Minibinder variants against a hemerythrin-like domain-containing protein from Ignavibacteria

Target sequence: MEFSKDPLKILLEEHQEGLQHLARLEQAAESIQANGFSTEAIEEIIEAVRWMNNDVREHILREERYLFPVIERHGSELPESMRNDHHELRSAFSQFMEIVQEIERGRMRGSSIHEIVQISLHIVTIMRNHITRENELLFPLAKRLLSVEELTLVATNMGHGSL

Starting binder: SPPAEEILRAAAKAFIQAVNDGDEDRAEDILEQMFELAERSGAIDAFIAILEELLEKVKHKDARGDLRMYIYRARKQQ

The predicted pose of the binder on its target:
């Protein structure tokens, strides 16, 4: 028998882990701005792509698939605002991945490095703002609106819905 | 090849001159031309060694960043 955890606590914990990744990405981008290109900094930026494609992608999908619809059944429009944030994030991730592919192919110039620094800092900004809005607005609303049965169903689906 | 290495070393002097002139675009273009020559000529090892020598001489932050970037790119070819 598996124990269901509070799904909002799980998502909050993932946000705290995400903030650590964003701090490392920010530090790497700022290091390049201050000191120019370094292998250590660029490889930390490239590692952020792995985290985005794995952890962030799955986090967003679980929210959109299993949490947001339950909140919307109670009449809230907050989930649509969060989907707009997710759309902005996906667009920024796409740009980030294109630049990283050029770096991995050995095609980067100084303009590519400037560009990846700018998109890295942009991602940090929009993702922190999004995390804050979920933590301060969406999750407290979910806690007030959702029954224990609804929260339990979300937790179960999030634990078994990863495909 | 020895002729490619001689061209690369002459270009390294031109790079230093461009850095000293504050001409960042020219300095980067010189590195790109050196890299392309090293690729065509199979002289990537010499290119890396020359740029590592330049790192010992060059103090300008952005020029040092460009040198490290081209070393990184060259090592990806290996």
């Amino acid at each position: 028998m598996e124990f269901s955890k509070d799904p909002l606590k799980i998502l909050l914990e993932e946000h705290q882990e995400g903030l650590q990744h964003l701090a490392r990405l920010e530090q790497a981008a700022e290091s390049i701005q201050a000191n120019g290109f370094s292998t250590e900094a660029i490889e930390e930026i490239i590692e952020a792509v792995r985290w985005m494609n794995n952890d962030v992608r799955e986090h967003i999908l679980r929210e959109e698939r299993y949490l947001f619809p339950v909140i919307e059944r109670h009449g809230s429009e907050l989930p649509e605002s969060m989907r707009n944030d997710h759309h902005e994030l996906r667009s920024a991730f796409s740009q980030f991945m294109e630049i990283v592919q050029e770096i991995e192919r050995g095609r980067m110039r100084g303009s590519s490095i400037h560009e990846i620094v700018q998109i890295s800092l942009h991602i940090v900004t929009i993702m922190r703002n999004h995390i804050t809005r979920e933590n301060e607005l969406l999750f407290p609303l979910a806690k007030r609106l959702l029954s224990v049965e609804e929260l339990t169903l979300v937790a179960t689906n999030m634990g078994h819905g990863s495909l | 090849s020895p002729p490619a290495e001689e061209i690369l070393r002459a270009a390294a002097k031109a790079f230093i001159q461009a850095v000293n002139d504050g001409d960042e675009d020219r300095a980067e273009d010189i590195l790109e031309q050196m890299f392309e020559l090293a690729e065509r000529s199979g002289a990537i090892d010499a290119f890396i060694a020359i740029l590592e020598e330049l790192l010992e001489k060059v103090k300008h932050k952005d020029a040092r960043g460009d040198l490290r970037m081209y070393i990184y790119r060259a090592r990806k070819q290996q």

All structures and binding effects below were computed with a model, not measured.

1. The first swap was Q77M, in the binder's helix 4, where Gln77 made no lasting contact with the target. Predicted binding after the swap was about the same. Met77 also stayed clear of the target, which probably explains why trading a polar amide for a hydrophobic side chain mattered so little. The starting design remained the baseline.

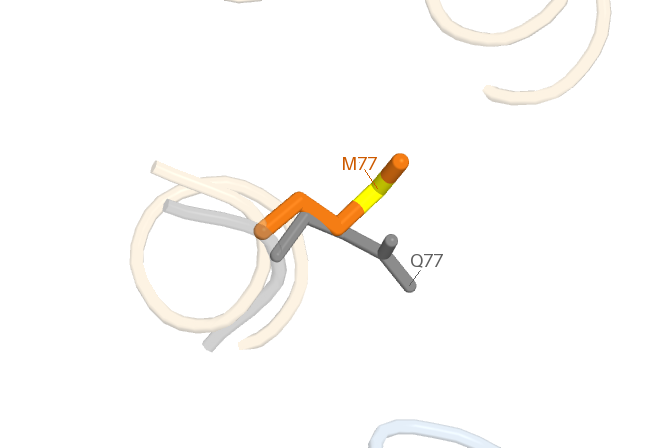
Q77M, with the old side chain in gray and the new in orange; target residues, blue in the close-ups, are too distant to appear here. Throughout, dashed lines are the polar contacts of just the one model drawn; the text counts only contacts that most of the models share.

2. This variant combined K61P, R68Q and Y70T in helix 4. Lys61 had rested against the target's Ala34 and Asn35, and Tyr70 had hydrogen-bonded to target Arg109. Arg68 had hydrogen-bonded to the target backbone at Asn35 and Phe37 while lying against Phe37. According to the model, the swaps likely weakened binding severely. The binder could not be placed reliably, so its new contacts were unknown. Proline may have distorted the helix, and the shorter side chains may have missed their partners, but these effects could not be separated. The baseline was kept.

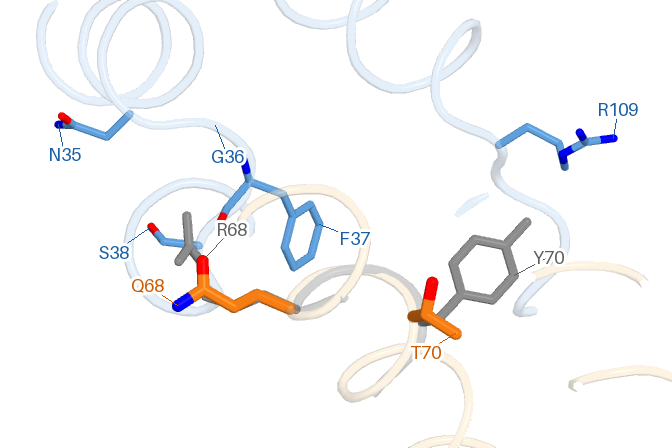
R68Q and Y70T laid onto the baseline pose, with target Asn35, Gly36, Phe37, Ser38 and Arg109.

3. R68M and Y72Q came next, both in helix 4. Arg68 had bonded to the target backbone, while Tyr72 had nestled among the target's Phe37, Thr39, Ile42, Glu43 and Met108. With both swaps in the sequence, predicted affinity was far lower, and the variant was dropped. No dependable pose emerged. Methionine cannot donate arginine's side-chain hydrogen bonds, and glutamine lacks a ring to cover that largely hydrophobic patch, so either could have been responsible.

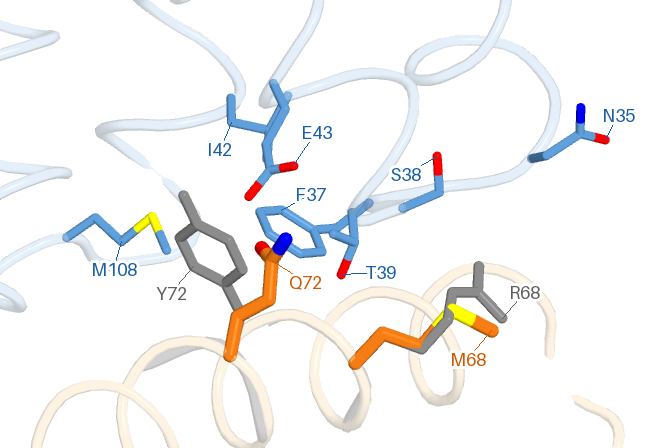
R68M and Y72Q laid onto the baseline pose, with target Asn35, Phe37, Thr39, Ile42, Glu43 and Met108.

4. E28D shortened an acidic side chain in helix 2 by one methylene. Glu28 had lain along target Arg109, forming a salt bridge with it and a hydrogen bond to the backbone of target Gly110. Modelled binding after the swap was reduced, and Glu28 stayed. The pose was too uncertain to assign contacts. Since the charge was conserved, reach or geometry in this sequence was the likelier cause.

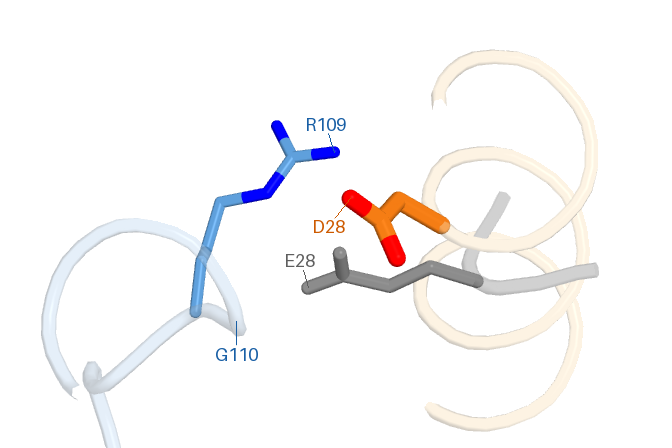
E28D beside target Arg109 and Gly110.

5. L8M in helix 1 was paired with R73K in helix 4. Leu8 had no stable target contact. Arg73 had leaned on target Met108 and hydrogen-bonded to the target backbone at Gly106 and Met108, with its positive charge near that of target Arg109. The model indicated that the pair likely enhanced binding. Lys73 kept both interactions with Met108, lost the Gly106 bond and no longer crowded Arg109, while Met8 stayed off the interface. Relief of charge repulsion was a plausible reason, although neither swap was tested alone. This variant became the baseline.

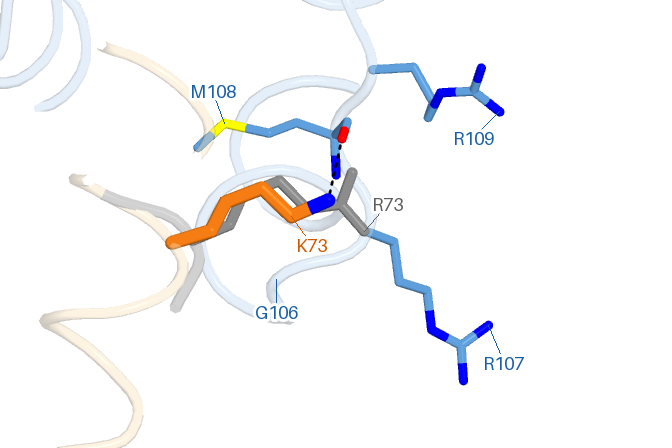
R73K with target Gly106, Arg107, Met108 and Arg109.

6. R68N and M69A changed adjacent residues in helix 4. Arg68 had bonded to the target backbone at Asn35 and Phe37, and Met69 had fitted among the target's Phe37, Met108, Arg109, Gly110 and Ile113. Once both were swapped, expected affinity was much lower, and neither was kept. The model found no convincing placement, perhaps because a polar anchor and a hydrophobic one had been cut back together.

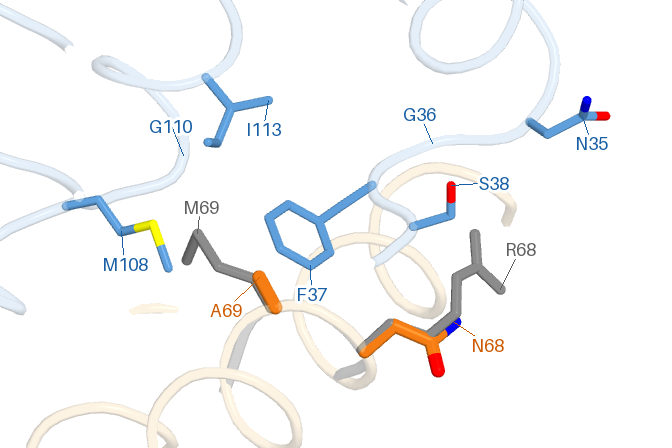
R68N and M69A laid onto the baseline pose, with target Asn35, Phe37, Met108, Gly110 and Ile113.

7. E28D was tried on the baseline carrying Met8 and Lys73, where Glu28 still held target Arg109 and the Gly110 backbone. Computed binding after the swap was sharply reduced. Asp28 only grazed Arg109, with neither the salt bridge nor the backbone bond. Binder Met69 also lost touch with Gly110, although Lys73 gained a bond to the backbone of target Gly106. The shorter acid apparently fell short of its partners in this pose, and Glu28 was retained.

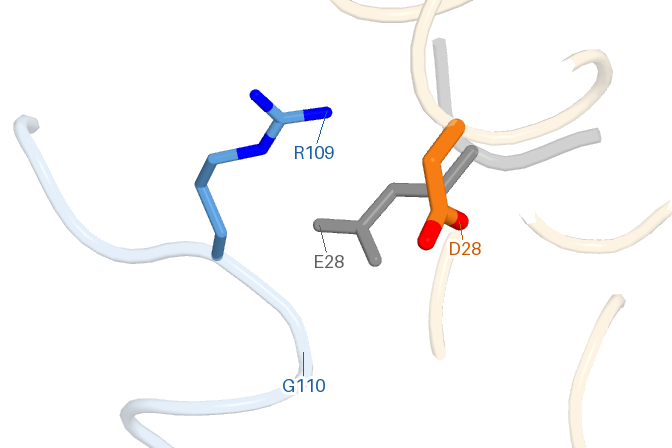
E28D with target Arg109 and Gly110.

8. R68N was made alone, replacing the arginine that bonded to the target backbone at Asn35 and Phe37. By the model's account, it likely diminished binding. Asn68 rested against Phe37 but made neither hydrogen bond, suggesting that simple contact could not replace arginine's long reach and multiple donors. The baseline stood.

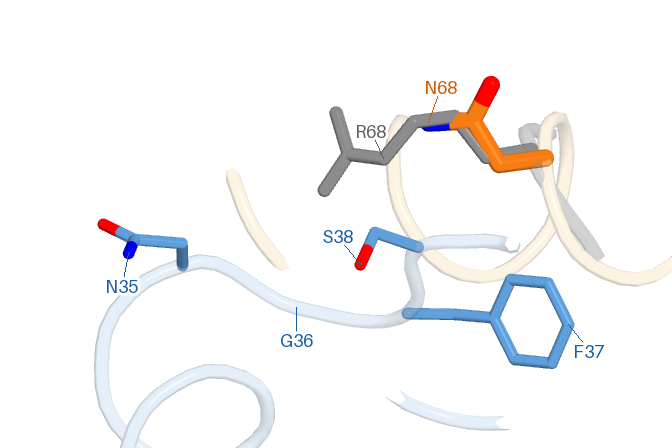
R68N with target Asn35, Gly36, Phe37 and Ser38.

9. M69A was also made alone, at the residue lying between target Phe37 and the target's Met108, Arg109, Gly110 and Ile113. With alanine in place, predicted affinity was far lower, and the swap was discarded. The resulting pose was unreliable. A methyl group presumably could not fill the space where methionine had bridged two target loops.

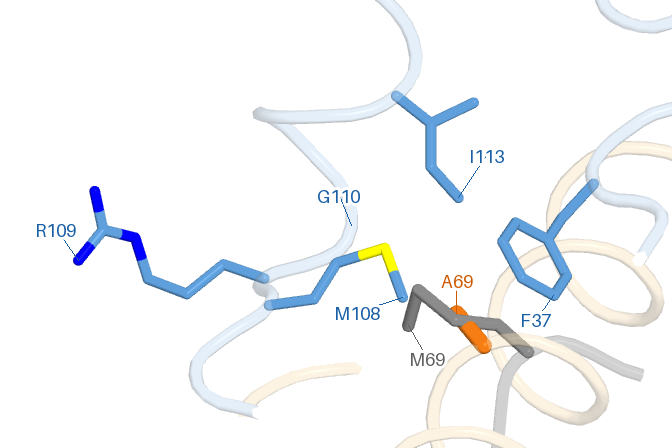
M69A with target Phe37, Met108, Arg109, Gly110 and Ile113.

10. R68Q put a longer amide than asparagine at the position that bonded to the target's Asn35 and Phe37 backbone. Predicted binding after this swap was greatly reduced. Like Asn68, Gln68 touched Phe37 without making either bond, which again pointed to a need for arginine's guanidinium group. The contacts did not explain why glutamine fared worse than asparagine. Arg68 stayed.

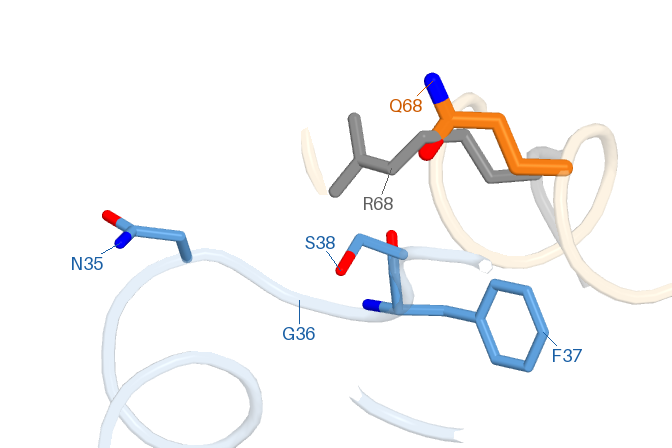
R68Q with target Asn35, Gly36, Phe37 and Ser38.

11. This variant joined E32Y in helix 2 to G65E and M69N in helix 4. Glu32 had only brushed target Arg109, as Gly65 had target Phe37, whereas Met69 had been lodged between the two target loops. The model suggested that the combination likely cost a great deal of binding, and it gave no trustworthy pose. A polar amide in methionine's hydrophobic site was a reasonable suspect, given M69A, but the two bulkier replacements could also have contributed. None was carried forward.

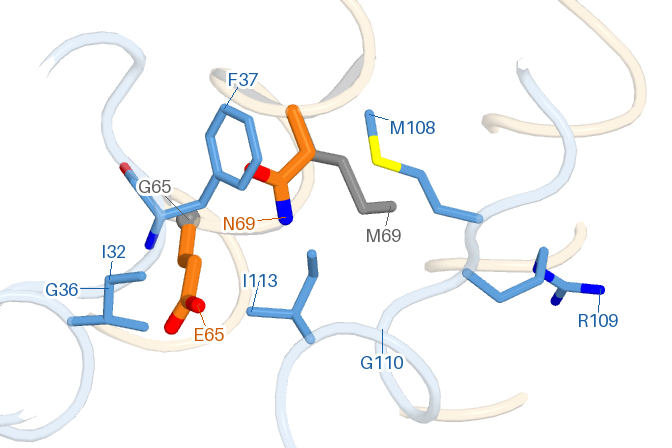
G65E and M69N laid onto the baseline pose, with target Gly36, Phe37, Met108, Arg109, Gly110 and Ile113.

12. G65S added a small hydroxyl-bearing side chain where Gly65 had made only glancing contact with target Phe37. Once serine was in the sequence, expected affinity was higher. Ser65 sat against target Gly36 and hydrogen-bonded to the Phe37 backbone. It seemed small enough to fit beside the loop while adding a polar contact, and replacing glycine may also have steadied helix 4. The variant became the baseline.

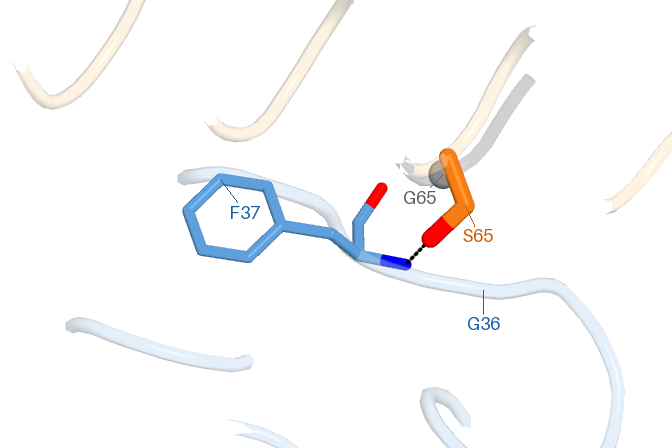
G65S with target Gly36 and Phe37.

13. E28D was applied to the Ser65 baseline, in which Glu28's only target contact was its hydrogen bond to the Gly110 backbone. Modelled binding after the swap was reduced. Asp28 had no persistent contact with the target, although binder Lys73 came to rest against target Gly106. Insufficient reach in this pose again seemed the likely cause, and the baseline was kept.

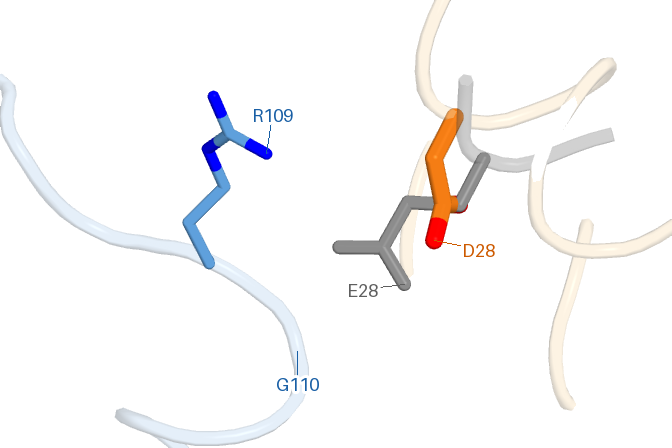
E28D near target Arg109 and Gly110.

14. D66L replaced an aspartate in helix 4 that had no regular contact with the target. Going by the model, it likely enhanced binding. Leu66 did not engage the target either, so the contacts offered no explanation. Leucine favors helices more than aspartate does, and it may have stabilized the segment carrying Ser65, Arg68 and Met69. The swap joined the baseline.

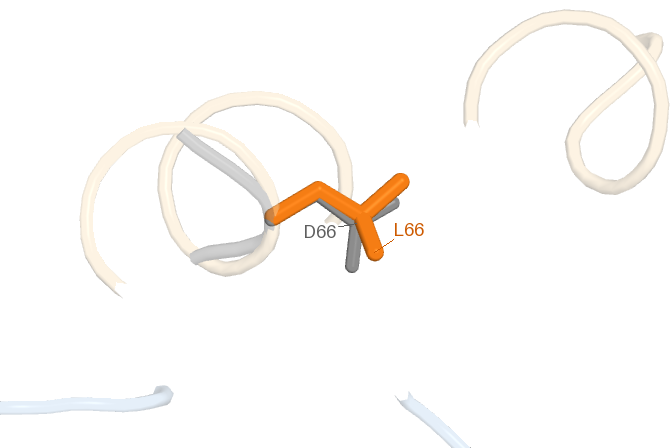
D66L, with no target residue near enough to be drawn.

15. M69A was repeated with Ser65 and Leu66 present, and with Met69 still touching the target's Phe37, Met108, Arg109, Gly110 and Ile113. With the swap in place, computed affinity was far lower. Ala69 reached only Phe37, and the binder shifted. Its Asp29 formed a salt bridge with target Arg107, Glu32 leaned on that arginine, and Leu66 met target Met108. Meanwhile, binder Tyr72 lost its contact with Met108, and Lys73 lost its bond to the Met108 backbone. The new contacts apparently could not make up for these losses, so Met69 was kept.

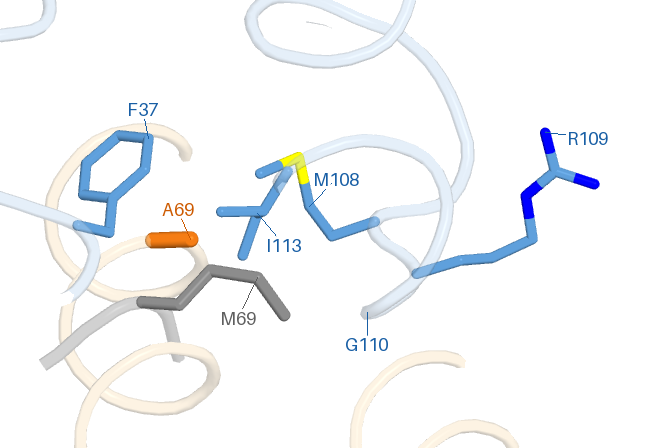
M69A among target Phe37, Met108, Arg109, Gly110 and Ile113.

16. Y70D exchanged an aromatic ring in helix 4 for a short acid. In this baseline, Tyr70 had only skimmed target Arg109. Predicted binding after the swap was reduced. Asp70 made no sustained target contact, although binder Glu32 gained a salt bridge with Arg109. The contacts did not readily explain the decline; tyrosine may have supported the binder's fold, or aspartate may have weakened the helix. Tyr70 stayed.

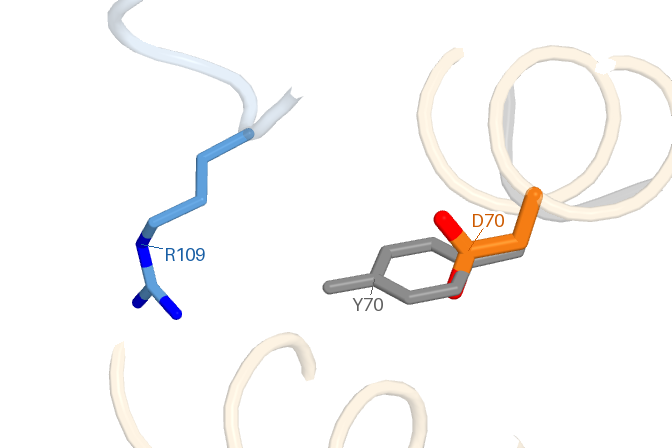
Y70D with target Arg109.

17. This variant combined E28D in helix 2, D45S in helix 3 and A63G in helix 4. Glu28 had lain against target Arg109, salt-bridged to it and bonded to the target's Gly110 backbone. Asp45 and Ala63 had no stable target contacts. According to the model, the set likely enhanced binding. Here Asp28 kept all of glutamate's interactions, and binder Glu32 gained both close contact and a salt bridge with Arg109. Ser45 and Gly63 remained off the interface. They, or the earlier Leu66, may have let the shorter acid sit closer to the target, but no single swap could be credited. All three were carried forward.

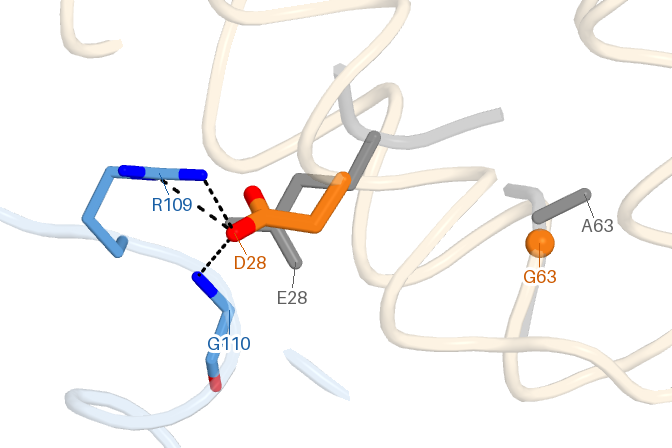
E28D and A63G with target Arg109 and Gly110.

Variant 17 was the best design overall, with predicted binding far better than the start's. It carried L8M, E28D, D45S, A63G, G65S, D66L and R73K, and its interface was modelled with confidence.

Final binder: SPPAEEIMRAAAKAFIQAVNDGDEDRADDILEQMFELAERSGAISAFIAILEELLEKVKHKDGRSLLRMYIYKARKQQ

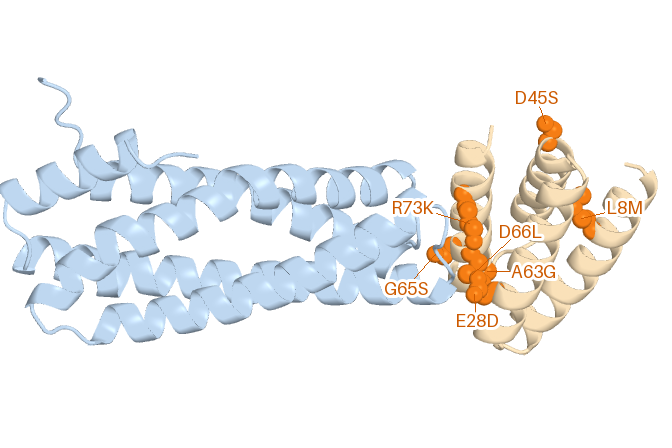
The final complex, with the target in pale blue, the binder in pale orange and the side chains that differ from the start as orange spheres.

The predictions favored a binder whose helix 4 spanned two target loops, one around Phe37 and the other around Met108 and Arg109. The clearest preferences were for a long hydrophobic side chain at binder position 69, where methionine bridged the loops, and for arginine at 68, which bonded to the target backbone. A small hydrogen-bonding serine suited position 65. Binder Tyr72 covered the patch around target Phe37, Ile42 and Met108, while Lys61 and Lys73 bonded to the target backbone at either end of the site. An aromatic ring and two lysines therefore looked suitable, though those positions were changed only in combinations.

Around target Arg109, the predictions favored acids on helix 2, at binder positions 28, 29 and 32, and possibly less positive charge nearby. Glutamate was the more dependable choice at 28, since aspartate lowered predicted binding whenever it was introduced alone. Leucine at 66 and tyrosine at 70 were both preferred to aspartate, despite limited or no target contact. The swaps to avoid, by these predictions, were those that shrank binder Met69, replaced Arg68 with an amide, or left the acid at 28 out of reach of the target's Arg109 and Gly110.